User: What surface does this nanobody cover on its target, the 4a-hydroxytetrahydrobiopterin dehydratase from Limnobacter?

Target: MKTPRPPSDWEGEKCRHITAKDQWSLSEIQAQLALFDGWSVQTSAQEGKALSLWRSWQPGQFGAVKAMVDCTCQLADQEDHHPEVTFSYGAIEVHWSTHSAGGISDNDWICAAKLDRLFKGLNSVET

Starting nanobody: QVQLQESGGGLVQPGGSLRLSCAASGTVIGLKAMGWYRQAPGKERELVASILGKDFTSYAESVEGRFTISRDNVKNTLYLQMNSLKPEDTAMYYCRDILRDSWGQGTQVTVSS

Predicted structure:
């Protein structure tokens, strides 16, 4: 019974200790994702189980990618909640999940929202 | 735990220039995401320019080409060079550590003839 909340509400929170009872259902995740532009849920093929929340950015240059990786690492250490990060010359992809929940928890939304704040307005819309 | 103090604001004529400074003190390790924001009377605070990591910069469309963000890592100071100032640039300007969500007190910029 989780009510969708805007990213601005999540930004004010701090990651906390999580157990299996704190897991989000896929239906709850889908409702919350409607407020998280650019983010998707990765699910298992057989069961539809939520594995991670993820988003990618394509800044198009490695200097920008390195800066975004550095900032993601600092966020992860500040929250004591760490993502999987994949990057290349011009792209970065970030996955949040909570092992102790067996899927997606509040911590994943907190970190997704804070990462969006970090990268919002930092990427030029010009190409 | 980071403390930010802006300076360099003032009254300037249209077309003029100002350079804002933001001195950081306290916990200054890991200032990897810094930004300048502004708030005009009756308006919401908006991002003007940001610097991420070593030197990745971004600008609001309204200031691109006129404003330049930079950082001196030795002095732990963030700068905003503002050229070709217009009356619509009049606002209180704030420095922010984006990751810590820490703000300075602001410095007033007024562009008026």
């Amino acid at each position: 019974m989780k009510t969708p909340r805007p990213p601005s509400d999540w930004e004010g929170e701090k990651c906390r200790h999580i157990t299996a009872k704190d897991q989000w259902s896929l239906s709850e995740i889908q409702a919350q994702l409607a407020l998280f532009d650019g983010w998707s849920v990765q699910t298992s093929a057989q069961e539809g189980k939520a594995l991670s929340l993820w988003r990618s950015w394509q800044p198009g240059q490695f200097g920008a990618v390195k800066a975004m990786v550095d900032c993601t690492c600092q966020l992860a250490d500040q929250e004591d909640h760490h993502p999987e990060v994949t990057f290349s010359y011009g792209a970065i992809e970030v996955h949040w999940s909570t092992h102790s929940a067996g899927g997606i928890s509040d911590n994943d939304w907190i970190c997704a929202a804070k990462l969006d704040r970090l990268f919002k307005g930092l990427n030029s819309v010009e190409t | 735990q980071v403390q930010l103090q802006e300076s360099g604001g003032g009254l300037v004529q249209p077309g003029g220039s100002l350079r804002l400074s933001c001195a950081a003190s306290g916990t200054v390790i890991g200032l990897k995401a810094m930004g300048w924001y502004r708030q005009a009377p009756g308006k919401e605070r908006e991002l003007v320019a940001s610097i991420l990591g070593k030197d990745f910069t971004s600008y609001a469309e309204s200031v691109e080409g006129r404003f330049t963000i930079s950082r001196d890592n030795v002095k732990n100071t963030l700068y905003l060079q503002m050229n070709s100032l217009k009356p619509e640039d009049t606002a209180m300007y704030y420095c922010r550590d984006i990751l810590r969500d820490s703000w300075g007190q602001g410095t007033q910029v007024t562009v008026s003839s």

Advisor: It covers a largely helical patch, with the target's A64, A67, C71, L75 and L118 bordered by polar D70, Q74 and R117. Numbering runs sequentially along each chain, without an antibody scheme. All structures and binding effects here are computed, not measured.

User: The first trial is K32->L in the binder's CDR1, where lysine rests against the target's D70. What is the expected effect?

Advisor: Binding is expected to improve, making this the current lead. Leucine keeps D70 and adds Q74, probably supplying a better nonpolar surface where lysine formed no salt bridge.

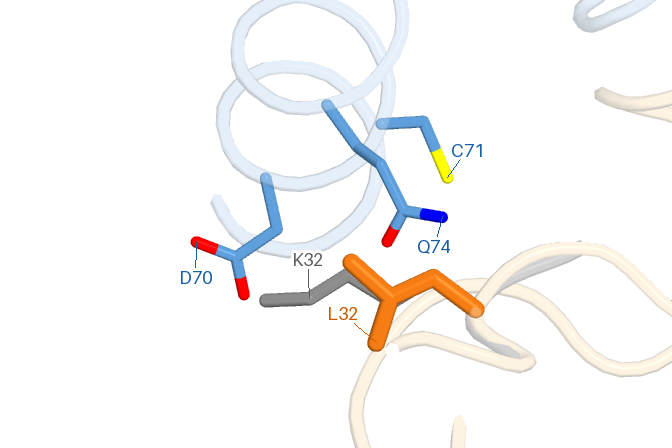
K32->L beside target D70, C71 and Q74, with the old side chain gray, the new orange and target residues blue. The close-ups each come from a single predicted structure, whose polar contacts are dashed; the text follows the consensus of the predictions, so the two can differ.

User: In CDR3, R96 sits near the target's like-charged R117, and R100 grazes Q74 and Q78. Which binds more tightly, R96->K with R100->N or the current lead?

Advisor: They look equivalent in the predictions, so the lead stays. N100 hydrogen-bonds to Q78 and K96 has no steady partner. Small gains and losses elsewhere may cancel.

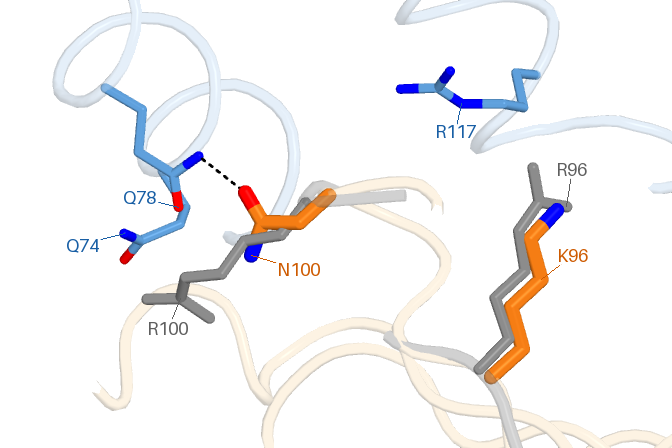
R96->K and R100->N with target Q74, Q78 and R117.

User: The binder's G30 backbone hydrogen-bonds to Q74, while L99 touches Q74, L75 and L118 and bonds to R117 through its backbone. True or false: G30->A with L99->F changes little.

Advisor: False; predicted binding deteriorates sharply. The pose shifts, A30 loses the hydrogen bond and F99 leaves Q74. Either swap could be responsible.

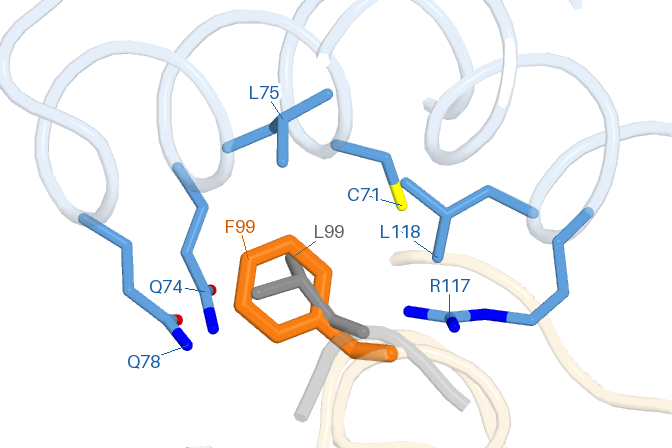
L99->F with target Q74, L75 and L118.

User: F56 in CDR2 lies against the target's A64, A67 and L122. Does F56->V lose affinity?

Advisor: No, it gains predicted affinity and becomes the current lead. Valine touches only A64, but the binder's L32 and L99 now reach C71, although L99 and D101 lose their bonds to R117. A smaller side chain may let the binder settle against the helix.

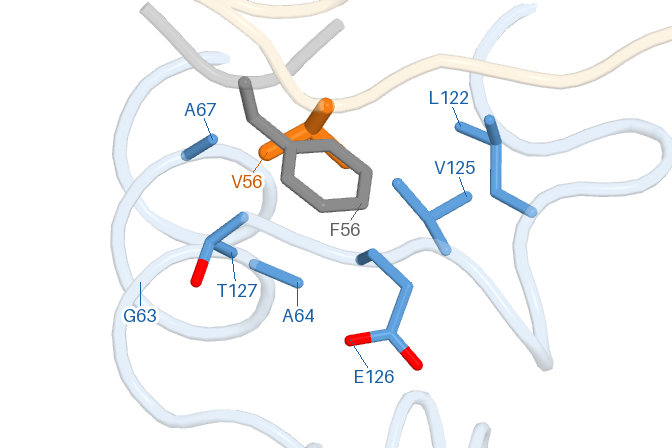
F56->V with target A64, A67 and L122.

User: Rate G30->Y with S58->D. G30 bonds to Q74, and CDR2's S58 touches G121 and hydrogen-bonds to the target's K120 backbone.

Advisor: Strongly negative for affinity, the models suggest. Both hydrogen bonds vanish and the new residues only brush the target. Tyrosine may distort the loop, or aspartate may be costly to bury.

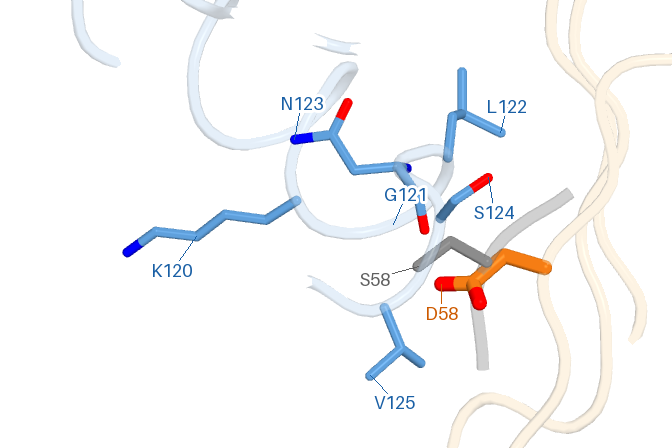
S58->D with target K120, G121 and L122.

User: Is G30->R with L32->F expected to enhance or reduce affinity? G30 has its Q74 bond, and L32 meets D70, C71 and Q74.

Advisor: It is expected to reduce it. R30 forms a salt bridge with D70 and F32 adds A67, but the Q74 bond and the L99 contact with C71 disappear. The additions apparently fail to compensate.

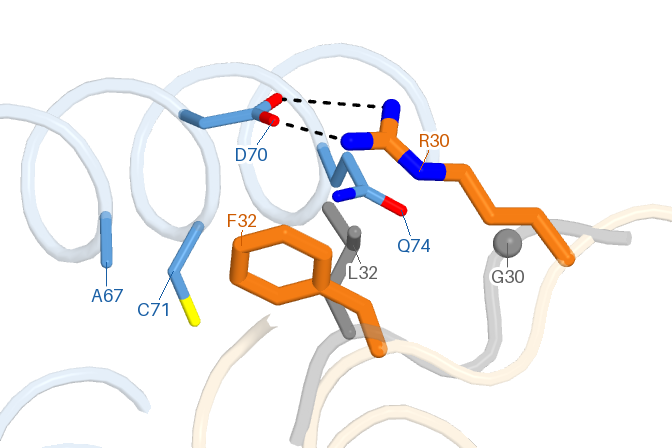
G30->R and L32->F with target A67, D70, C71 and Q74.

User: What should S58->V with I98->L do? S58 contacts K120 and G121, while CDR3's I98 touches R117 and L118 and bonds to R117 through its backbone.

Advisor: Predicted binding strengthens, and this becomes the current lead. V58 gives up the hydrogen bond to lie against G121 and L122, and L98 keeps only its backbone bond. The binder's R96 and D101 form salt bridges with E11 and R117, respectively. Nonpolar contact and charge pairing may both help, but neither swap can take sole credit.

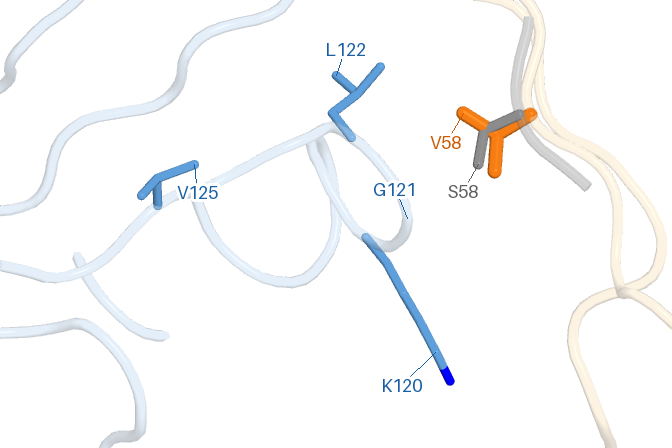
S58->V with target K120, G121 and L122.

User: L98 contacts R117 just through its backbone. Which binds more tightly, L98->G or the current lead?

Advisor: The lead, by prediction. Glycine keeps that bond, but the R96 bridge to E11 goes, as does framework L47's contact with K120. Leucine may hold the loop in shape.

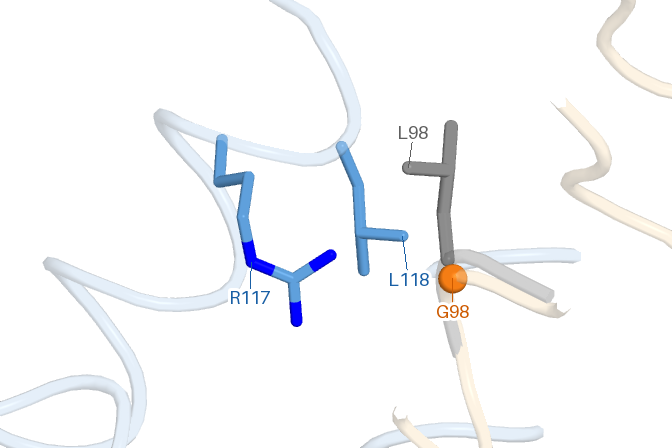
L98->G with target R117 and L118.

User: L99 now nestles among the target's C71, Q74, L75 and L118, its backbone bonding to Q78. True or false: L99->E makes little difference.

Advisor: False; expected binding falls steeply, and no reliable pose emerges. Burying a charge in this mostly nonpolar patch is probably expensive.

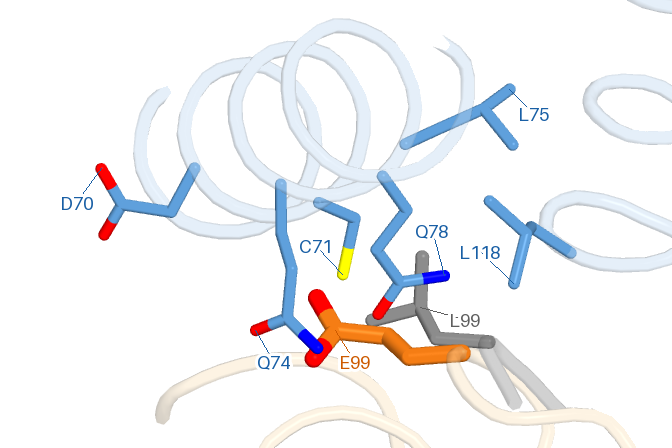
L99->E laid onto the earlier pose, with target C71, L75 and L118.

User: V56 touches only A64. Does V56->F cost affinity?

Advisor: Yes, predicted affinity drops. The ring regains L122, but L32 and L99 both leave C71. This mirrors the earlier swap, suggesting that bulk here disturbs the fit elsewhere.

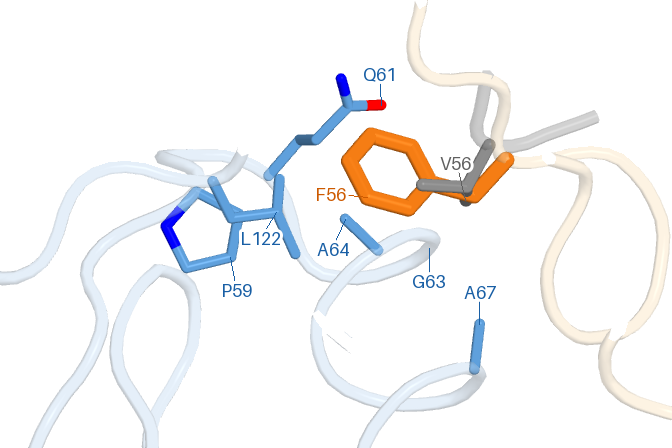
V56->F with target A64, A67 and L122.

User: How would you rate V56->M, at that same contact with A64?

Advisor: Most likely very negative for affinity. Methionine reaches A64, M68 and L122, so the contacts don't explain the loss. A compact side chain may simply fit better.

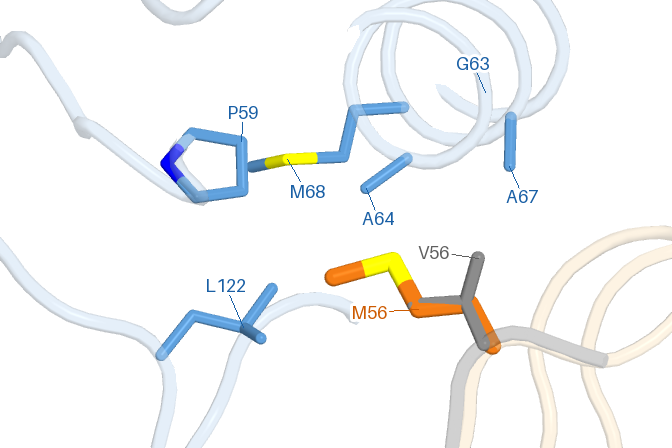
V56->M with target A64, M68 and L122.

User: Is L99->G, at the contact with C71, Q74, L75 and L118, enhancing or reducing?

Advisor: It is expected to reduce affinity. The backbone bond to Q78 survives and the binder's R100 now leans on Q78, but all of leucine's packing is gone, probably leaving the patch uncovered.

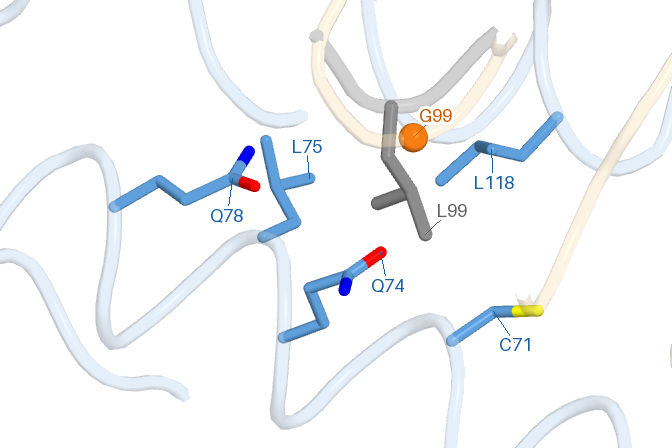
L99->G with target C71, Q74, L75 and L118.

User: CDR2's L52 sits against the target's C71 and F119, and V56 against A64. What is the expected effect of L52->G with V56->I?

Advisor: Binding is expected to weaken greatly, and the binder cannot be placed with confidence. Removing leucine could leave a cavity, though isoleucine may contribute too.

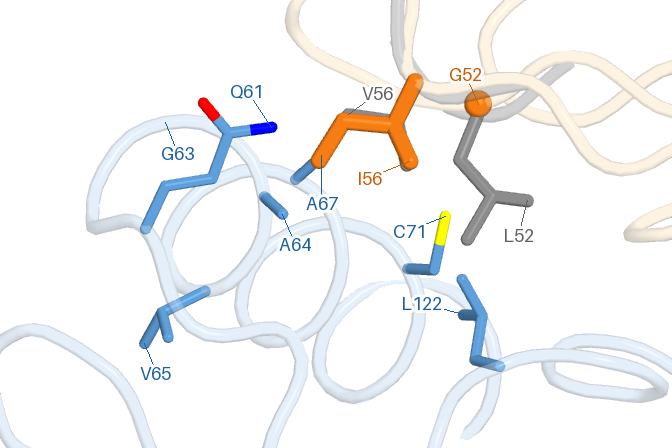
L52->G and V56->I laid onto the earlier pose, with target A64, A67 and C71.

User: Compare L52->N alone, at that C71 and F119 contact, with the current lead. Which binds more tightly?

Advisor: The lead, by a wide predicted margin. The variant has no dependable pose. Asparagine is near leucine's size, so its polar amide probably suits these nonpolar neighbours poorly.

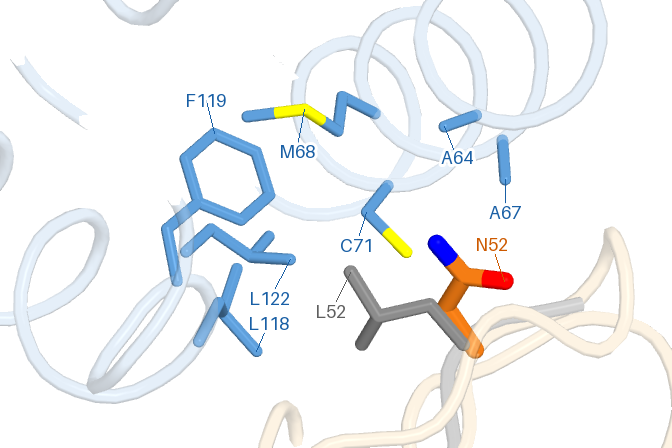
L52->N laid onto the earlier pose, with target C71, L118 and F119.

User: True or false: L99->F by itself, where leucine meets C71, Q74, L75 and L118, hardly changes binding.

Advisor: False; modelled binding worsens. Phenylalanine keeps those partners and adds Q78, but its backbone bond moves from Q78 to R117, and D101 no longer lies against R117. The ring may nudge CDR3 out of position.

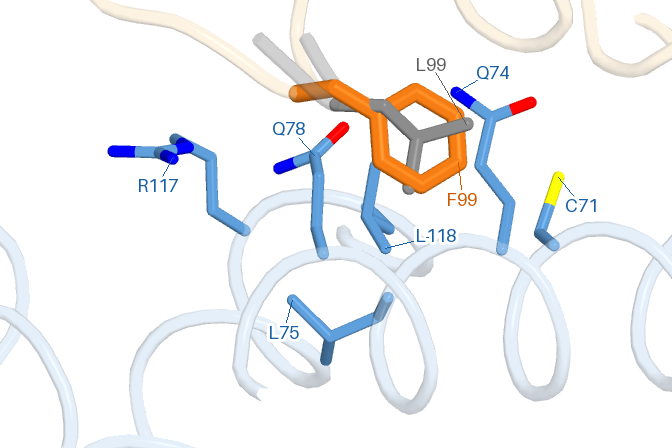
L99->F with target C71, L75, Q78 and R117.

User: Does L52->V with R96->W lose affinity? L52 touches C71 and F119, and R96 pairs with E11 near R117.

Advisor: Yes, the predicted loss is large, with no trustworthy pose. Valine may be too short and tryptophan cannot form the salt bridge, but their effects can't be separated.

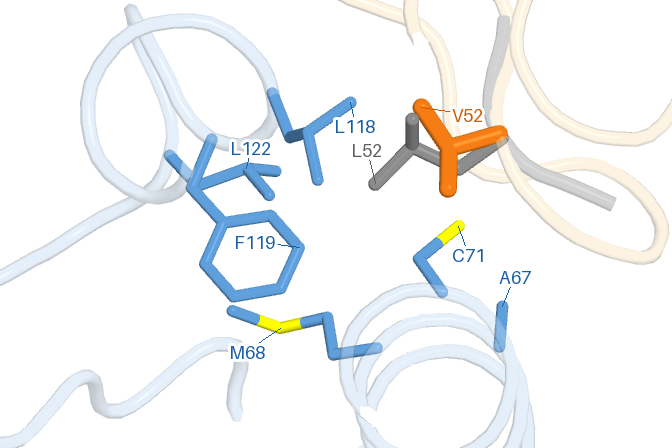
L52->V laid onto the earlier pose, with target C71, L118 and F119.

User: Which design comes out best overall?

Advisor: The one carrying K32->L, F56->V, S58->V and I98->L. It is predicted to bind far better than the start, with a confidently modelled interface.

Final nanobody: QVQLQESGGGLVQPGGSLRLSCAASGTVIGLLAMGWYRQAPGKERELVASILGKDVTVYAESVEGRFTISRDNVKNTLYLQMNSLKPEDTAMYYCRDLLRDSWGQGTQVTVSS

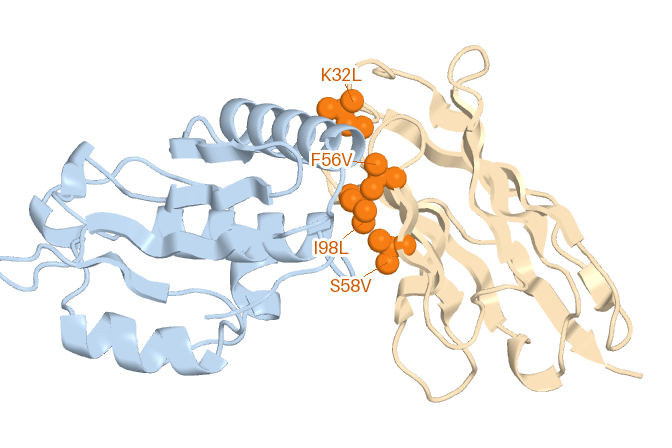
The whole final complex, target pale blue and binder pale orange, with side chains that differ from the start as orange spheres.

User: What does this target want from a binder?

Advisor: The predictions favor leucines at binder positions 32, 52 and 99, gathered around the target's C71, with L52 reaching F119 and L99 covering L75 and L118. They prefer compact valine at 56 against A64. Valine at 58 and leucine at 98 are favored as a pair.

Around this core, the best model keeps backbone hydrogen bonds from G30 to Q74, L98 to R117 and L99 to Q78, plus salt bridges from R96 to E11 and D101 to R117. Every variant replacing G30 fares worse, though each carries a second swap.

The predictions argue against charge at 99, a polar residue at 52, glycine at 98 or 99, phenylalanine at 56 or 99, and methionine at 56. On this surface, well-fitting aliphatic side chains appear to matter more than extra contacts.